Fitting a minibinder to a DUF2124 domain

The surface this binder covers is a largely hydrophobic stretch of a DUF2124 domain-containing protein from Methanobrevibacter. Helices, strands and loops all contribute to it, with charged side chains around the rim. The binder, a 66-residue miniprotein, lays its second and third helices across it. All structures and binding effects here are computed rather than measured, so they may be mistaken.

Target sequence: MEDVSEFKGINGQLVSFKNEVEGADKITFIGSPGVCTPFAELLSYAVRNKENHFIPLLDIDDAHQFEFKPYGMVLKDEVSNPRDADVVVLLGGLTMPKYEVAFDDLNALIGDVLKEDGKIVGVCFMDMFAKAGWLDKVDFDSVIDASILGVVKK

Starting binder: LEEKMKELEKEVEKMNIPERFDKLDIAIEEALKAMESGKLSDKEFKEYMKYLEGIAKLVEKTLKEQ

Computed backbone of the complex, before any changes:
């Protein structure tokens, strides 16, 4: 994957994300609960006009939909159907060793969630996907990697 | 971390929008580095998760003021 554009910090990441998913109607986030949830809330806020779901780790049966409230995005209490997504968003917190995510299980989950011809978008900080060796194991269409200087990889 | 969050809230309140994002970006990276380190207890890790939630709320507030 090569760097194709630059941005700065969390604000630039949110703008870049909005652009990367512009054509999508349904987005499903996959991330670690607690670590990734605050960022999924911000990302879904940026595209709050779209249908947004969150899968905690690899548990597809515990998916919940984001609902827009005046005070921000909130996960609904009821379990939702995260399948047939136009975009699957993988959040960088998944790469932390404590979660022990296996690539075969992850790629099977992505295949179950993502509709045919859908896109896989990574969103992380501090080059987390590259550091964990995920760029060669997951077929990312793009990675939005934020730091004090952020880049979009394709 | 509760005290660190209160100090962060106080500091960003006095800043213009670009300065707030700069400060919040540093706070995000510092928190994520600590959580990535593998050196935190389960209790400490949960405290950092709450800190990240607080940072995210400040980011959202800043976005709404932008």
């Amino acid at each position: 994957m090569e760097d194709v554009s630059e941005f700065k910090g969390i604000n630039g990441q949110l703008v870049s994300f909005k652009n990367e998913v512009e054509g999508a109607d349904k987005i499903t986030f996959i991330g670690s609960p607690g670590v990734c949830t605050p960022f999924a809330e911000l990302l879904s806020y940026a595209v709050r006009n779209k249908e947004n779901h969150f899968i905690p780790l690899l548990d597809i049966d515990d998916a919940h939909q984001f609902e827009f409230k005046p005070y921000g995005m909130v996960l609904k209490d009821e379990v939702s159907n995260p399948r047939d997504a136009d975009v699957v968003v993988l959040l960088g917190g998944l790469t932390m060793p404590k979660y022990e995510v296996a690539f075969d299980d992850l790629n099977a989950l992505i295949g179950d969630v993502l509709k045919e011809d859908g896109k896989i978008v990574g969103v992380c900080f501090m080059d987390m996907f590259a550091k964990a060796g995920w760029l060669d194991k997951v077929d990312f269409d793009s990675v939005i990697d934020a730091s004090i200087l952020g880049v979009v990889k394709k | 971390l509760e005290e660190k969050m209160k100090e962060l809230e106080k500091e960003v309140e006095k800043m213009n929008i670009p300065e707030r994002f700069d400060k919040l970006d540093i706070a995000i990276e510092e928190a994520l580095k600590a959580m990535e380190s593998g050196k935190l207890s389960d209790k400490e890790f949960k405290e950092y998760m709450k800190y990240l939630e607080g940072i995210a709320k400040l980011v959202e507030k800043t976005l709404k003021e932008q």

Every substitution is in the binder, and each candidate is compared with the parent sequence, the best design up to that point.

I28V+E53R is expected to leave affinity about the same. On helix 2, the smaller valine still reaches the target's Ile10, Phe39 and Phe125. On helix 3, arginine replaces a like-charge encounter with target Glu41 with a salt bridge. That looks attractive, but the pair shows no net benefit and is not kept.

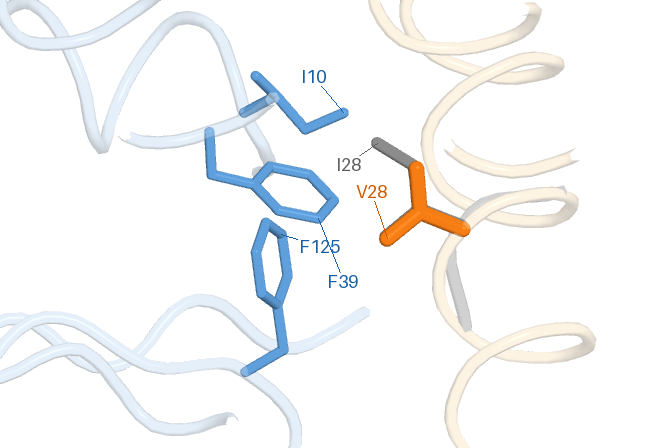
I28V beside target Ile10, Phe39 and Phe125, with the old side chain gray, the new one orange and target residues blue. Throughout, dashed lines are the polar contacts of just the one model drawn; the text follows the consensus of the predictions, so the two can differ.

E29I+M49Y also makes little difference to expected affinity. Binder Glu29 hydrogen-bonds to the backbone of target Ile148, while isoleucine offers only nonpolar contact with that residue, Phe125 and Met126. Tyrosine at 49 covers target Gly34 and Val35 as methionine did. New packing may offset the lost bond, and the parent sequence stays.

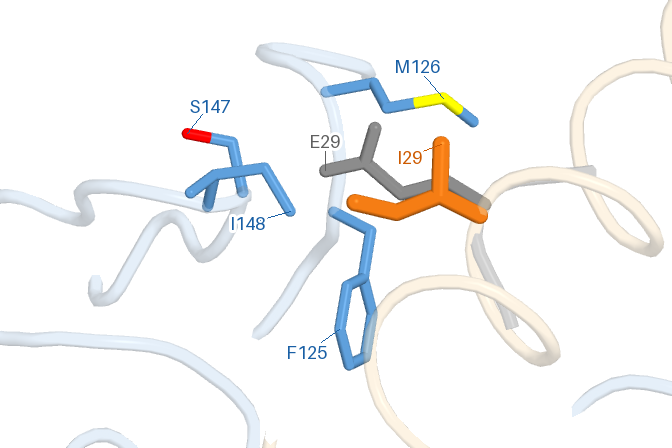
E29I with target Phe125, Met126, Ser147 and Ile148.

L32F+M49I is expected to reduce affinity. In the middle of helix 2, phenylalanine leaves target Met126 and reaches Val35, Phe39 and Met96, while Ile49 keeps methionine's partners. The ring may be awkwardly large here, though the contacts do not show which substitution is responsible.

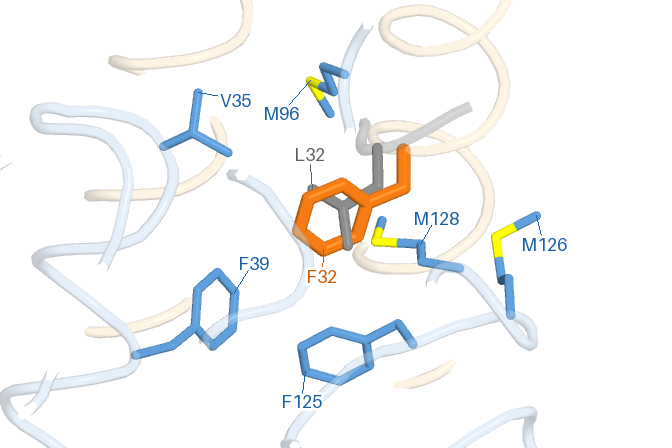
L32F among target Val35, Phe39, Met96, Phe125, Met126 and Met128.

With D22Y+K33V, expected affinity falls sharply. In the parent sequence, Asp22 forms a salt bridge with target Lys8, and Lys33 lies against target Met126. Tyrosine cannot supply the charge, and valine has much less reach than lysine. The variant cannot be placed reliably on the target, so its new contacts are unknown.

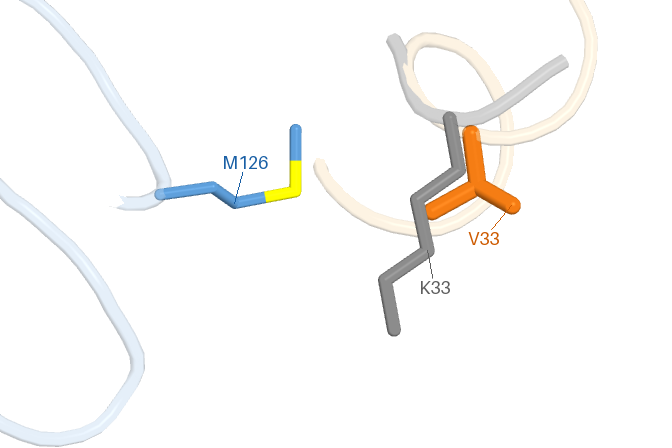
K33V near target Met126, with the variant laid onto the earlier design's pose.

F21N+D25R is likewise expected to reduce affinity greatly. Early in helix 2, Phe21 rests against target Asn11, and Asp25 sits by target Gly9 and hydrogen-bonds to the backbone of Ile10. Arginine is a poor substitute for a short hydrogen-bond acceptor, and asparagine lacks the ring's broad face. Either could matter, but the binding arrangement is too uncertain to tell.

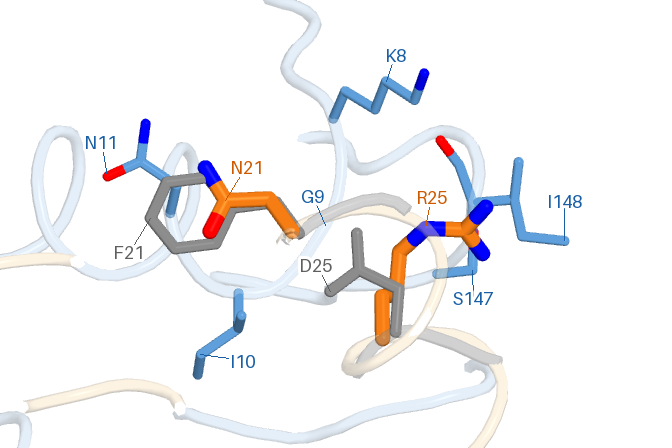
F21N and D25R near target Lys8, Gly9, Ile10 and Asn11, with the variant laid onto the earlier design's pose.

For E36F+Q66T, the expectation is reduced affinity. Phenylalanine meets the same target residues as glutamate, Met96 and Met128, and at the binder's tail threonine gives up a faint contact with target Asn11. Binder Glu53 also slips away from target Pro38. These modest shifts do not clearly explain the decline.

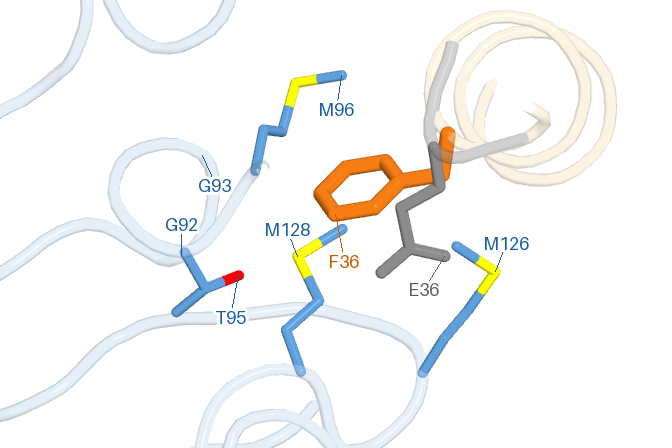
E36F near target Met96, Met126 and Met128.

A large reduction in affinity is expected from D25L+M49S. Leucine spreads toward target Phe125, Ser147 and Ile148, but cannot hydrogen-bond to the Ile10 backbone, and the binder's nearby salt bridge to Lys8 disappears. Ser49 touches target Gly34 but not Val35. The added hydrophobic contact may be poor payment for the lost polar interactions.

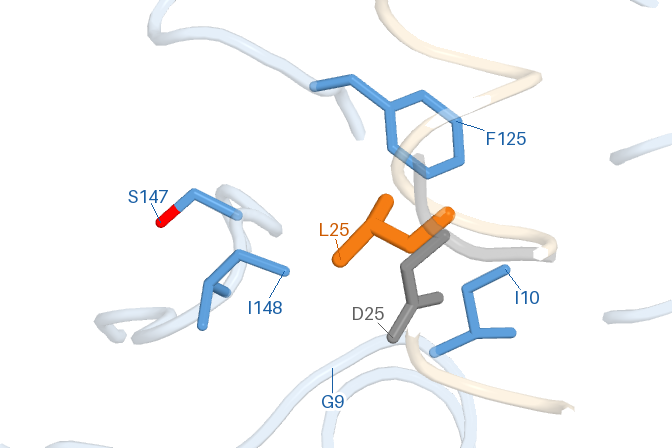
D25L with target Gly9, Ile10, Phe125, Ser147 and Ile148.

E36I+Q66S is expected to reduce affinity steeply. Isoleucine retains target Met96 but loses Met128, and Ser66 makes no lasting contact. Both hydrophobic replacements for binder Glu36 have fared poorly, which suggests that this end of helix 2 prefers a long, polar side chain. Each came with a change to the tail, however.

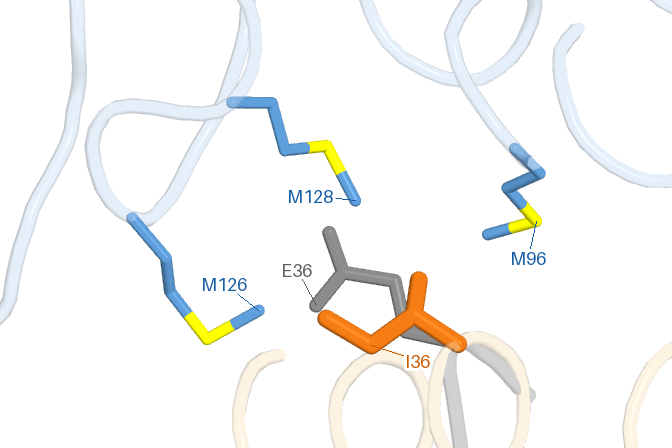
E36I beside target Met96, Met126 and Met128.

Expected affinity drops heavily with E29N+V59A. The shorter asparagine loses the hydrogen bond to the target's Ile148 backbone, without the packing that isoleucine offered. On helix 3, alanine keeps target Leu42 but loses Ile10, as does binder Ile28. Shortening both side chains probably loosens the fit, despite a new salt bridge from binder Lys57 to target Glu41.

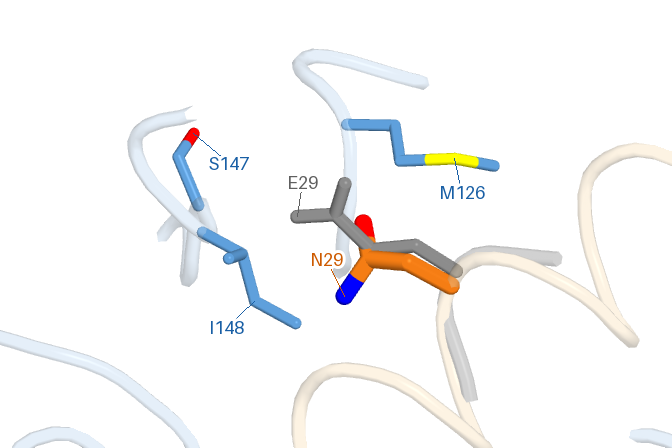
E29N with target Met126, Ser147 and Ile148.

M35L+M49E is expected to enhance affinity. On helix 2, leucine stays against target Val35 and, in this model, lets go of Met96. On helix 3, glutamate keeps target Gly34 and leaves Val35. Fewer contacts do not explain a gain, although replacing flexible methionine with leucine may lower the cost of settling into place. This candidate becomes the parent sequence.

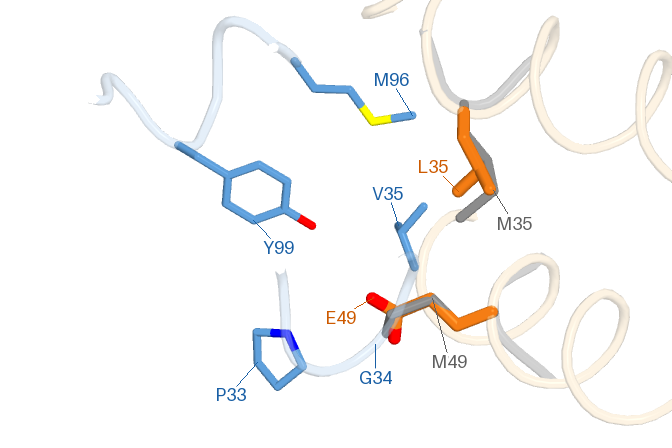
M35L and M49E around target Pro33, Gly34, Val35, Met96 and Tyr99.

I28V+L52V is expected to reduce affinity. Val28 again keeps isoleucine's partners, but Val52 on helix 3 holds only target Phe39 and loses Val35. Binder Leu32 also parts from target Met126. Since I28V appeared earlier in a neutral pair, position 52 is the likelier cause, though trimming both may leave this hydrophobic patch underfilled.

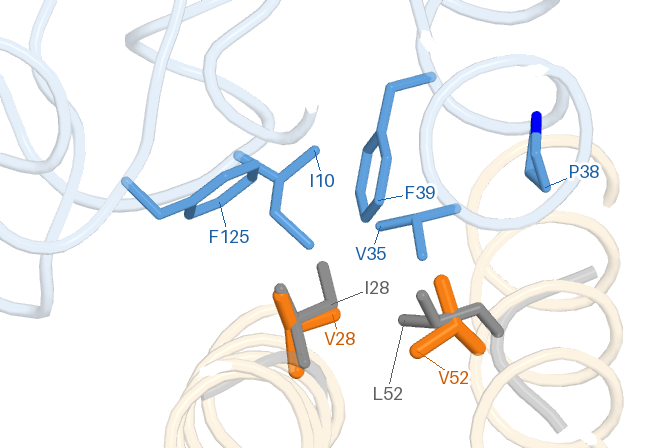
I28V and L52V against target Ile10, Val35, Pro38, Phe39 and Phe125.

Enhanced affinity is expected for F45Q+E60F. Late in helix 3, phenylalanine trades a hydrogen bond to the target's Gly72 backbone for contact with its Tyr45, Tyr71 and Gly72, an aromatic setting that plausibly suits a ring. Binder Gln45 leaves target Val35 but stays beside Lys98, and binder Glu36 exchanges target Met128 for a salt bridge with Lys131. The credit cannot be divided, and both substitutions join the parent sequence.

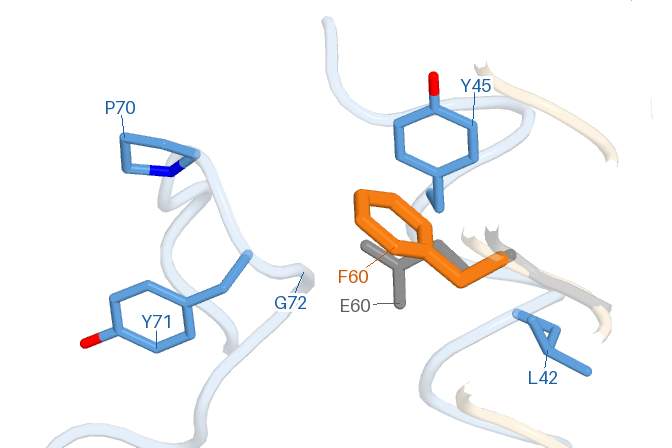
E60F with target Leu42, Tyr45, Pro70, Tyr71 and Gly72.

D22P+E49S is expected to reduce affinity substantially. Proline removes the salt bridge to target Lys8 and may disturb helix 2. Ser49 still touches target Gly34, but binder Leu52 loses target Val35, and a new hydrogen bond from binder Gln45 to target Lys98 does not appear to compensate. Serine at 49 has now featured in two poor candidates, so it may share the blame.

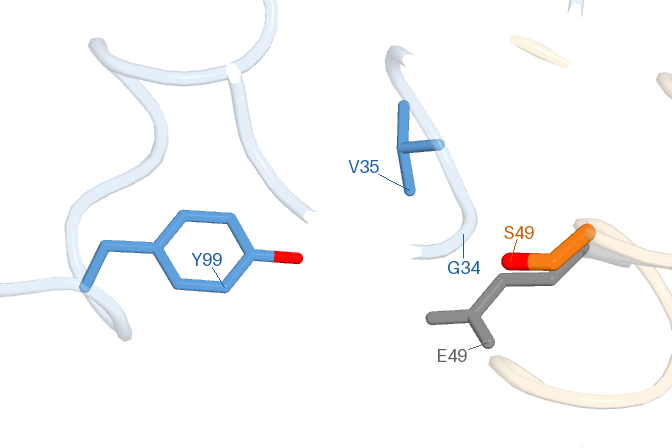
E49S near target Gly34, Val35 and Tyr99.

Essentially unchanged affinity is expected from E53R+F60L. Arginine again pairs with target Glu41. Leucine keeps target Tyr45 but loses Tyr71 and Gly72, while binder Lys64 returns to that same Tyr45. A gain and a loss may cancel, or both may be minor. The parent sequence is retained.

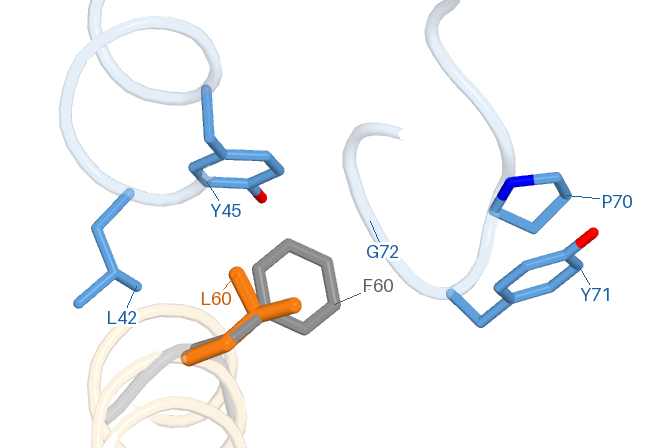
F60L with target Leu42, Tyr45, Pro70, Tyr71 and Gly72.

A56W+F60L is expected to reduce affinity severely. Binder Ala56 fits against target Pro38 and Leu42, and tryptophan extends further to Ile10, Phe39 and Phe125. Meanwhile binder Ile28 and Leu32 lose target Phe39, and binder Leu35 loses target Val35. Leu60, here against target Leu42 and Tyr45, was tolerated in the previous pair, so the likely problem is tryptophan wedging helix 2 away from its partners.

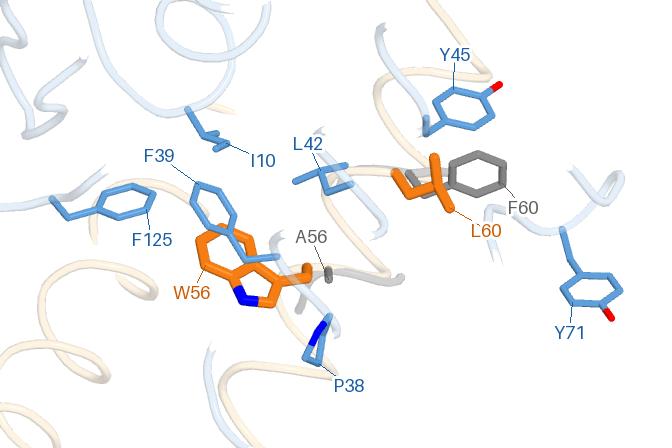
A56W and F60L among target Ile10, Pro38, Phe39, Leu42, Tyr45, Tyr71 and Phe125.

With F21Y+L35F, affinity is expected to decline. Tyr21 adds target Ile10 to its contact with Asn11. Phe35 finds the same partners that leucine has in the current parent sequence, target Val35 and Met96, while binder Gln45 loses target Lys98. The larger ring may disturb its surroundings without reaching anything new.

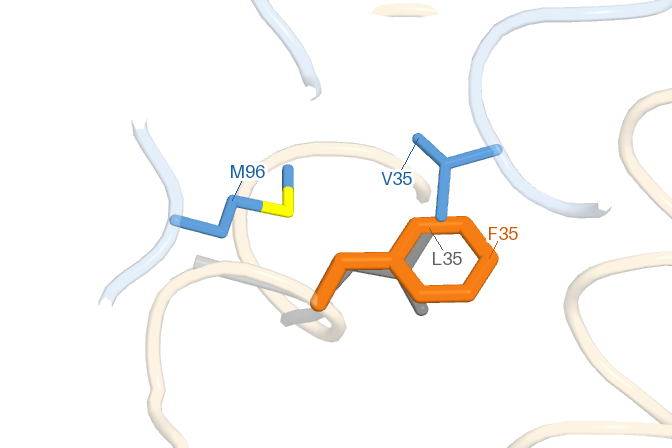
L35F beside target Val35 and Met96.

D22G+L35F is expected to reduce affinity too. Glycine gives up the salt bridge to target Lys8 and is generally a weak helix former. Phe35 keeps leucine's partners, and binder Gln45 again separates from target Lys98, which suggests the ring causes that shift. Added contacts elsewhere, with target Met128 and Pro38, do not rescue the pair.

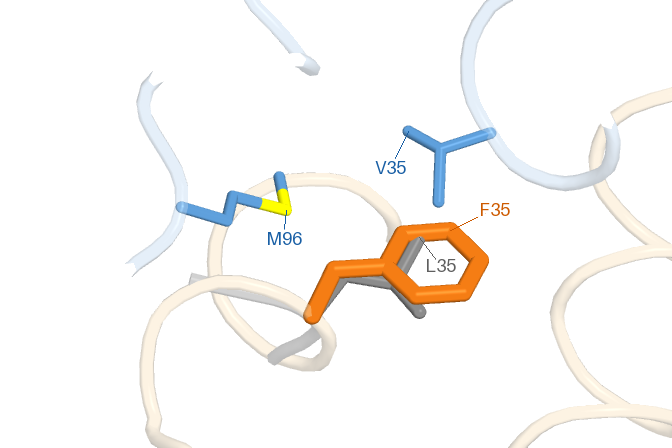
L35F against target Val35 and Met96.

The best design overall carries M35L+F45Q+M49E+E60F. It is expected to bind much more strongly than the starting binder, and its interface is modelled with confidence.

Final binder: LEEKMKELEKEVEKMNIPERFDKLDIAIEEALKALESGKLSDKEQKEYEKYLEGIAKLVFKTLKEQ

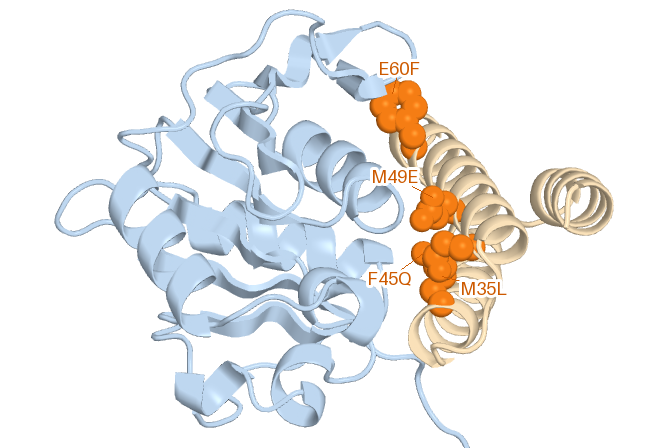
The whole final complex, with the target pale blue, the binder pale orange and side chains that differ from the start as orange spheres.

For this target, the predictions favor a hydrophobic center built from moderately sized side chains. Binder Ile28, Leu32, Leu52 and Val59 cover the target's Ile10, Val35, Phe39, Leu42 and Phe125, with Leu35 beside target Met96 and a small alanine at 56. An aromatic ring suits position 60, next to the target's tyrosines, though leucine may serve as well.

Around that center, the predictions favor acidic side chains on the binder: Asp22 for target Lys8, Asp25 for the Ile10 backbone, Glu29 for the Ile148 backbone and Glu36 for Lys131. Isoleucine may be acceptable at 29. The best design also has polar Gln45 and Glu49, while reversing the charge at 53 brings no evident gain.

Because substitutions came in pairs, the warnings are inferences. The predictions argue against large rings at binder positions 32, 35 and 56, shorter side chains at 52 and 59, asparagine at 29, serine at 49, and replacing the acids at 22, 25 and 36. Touching more of this target does not by itself raise expected affinity, especially when existing partners are displaced.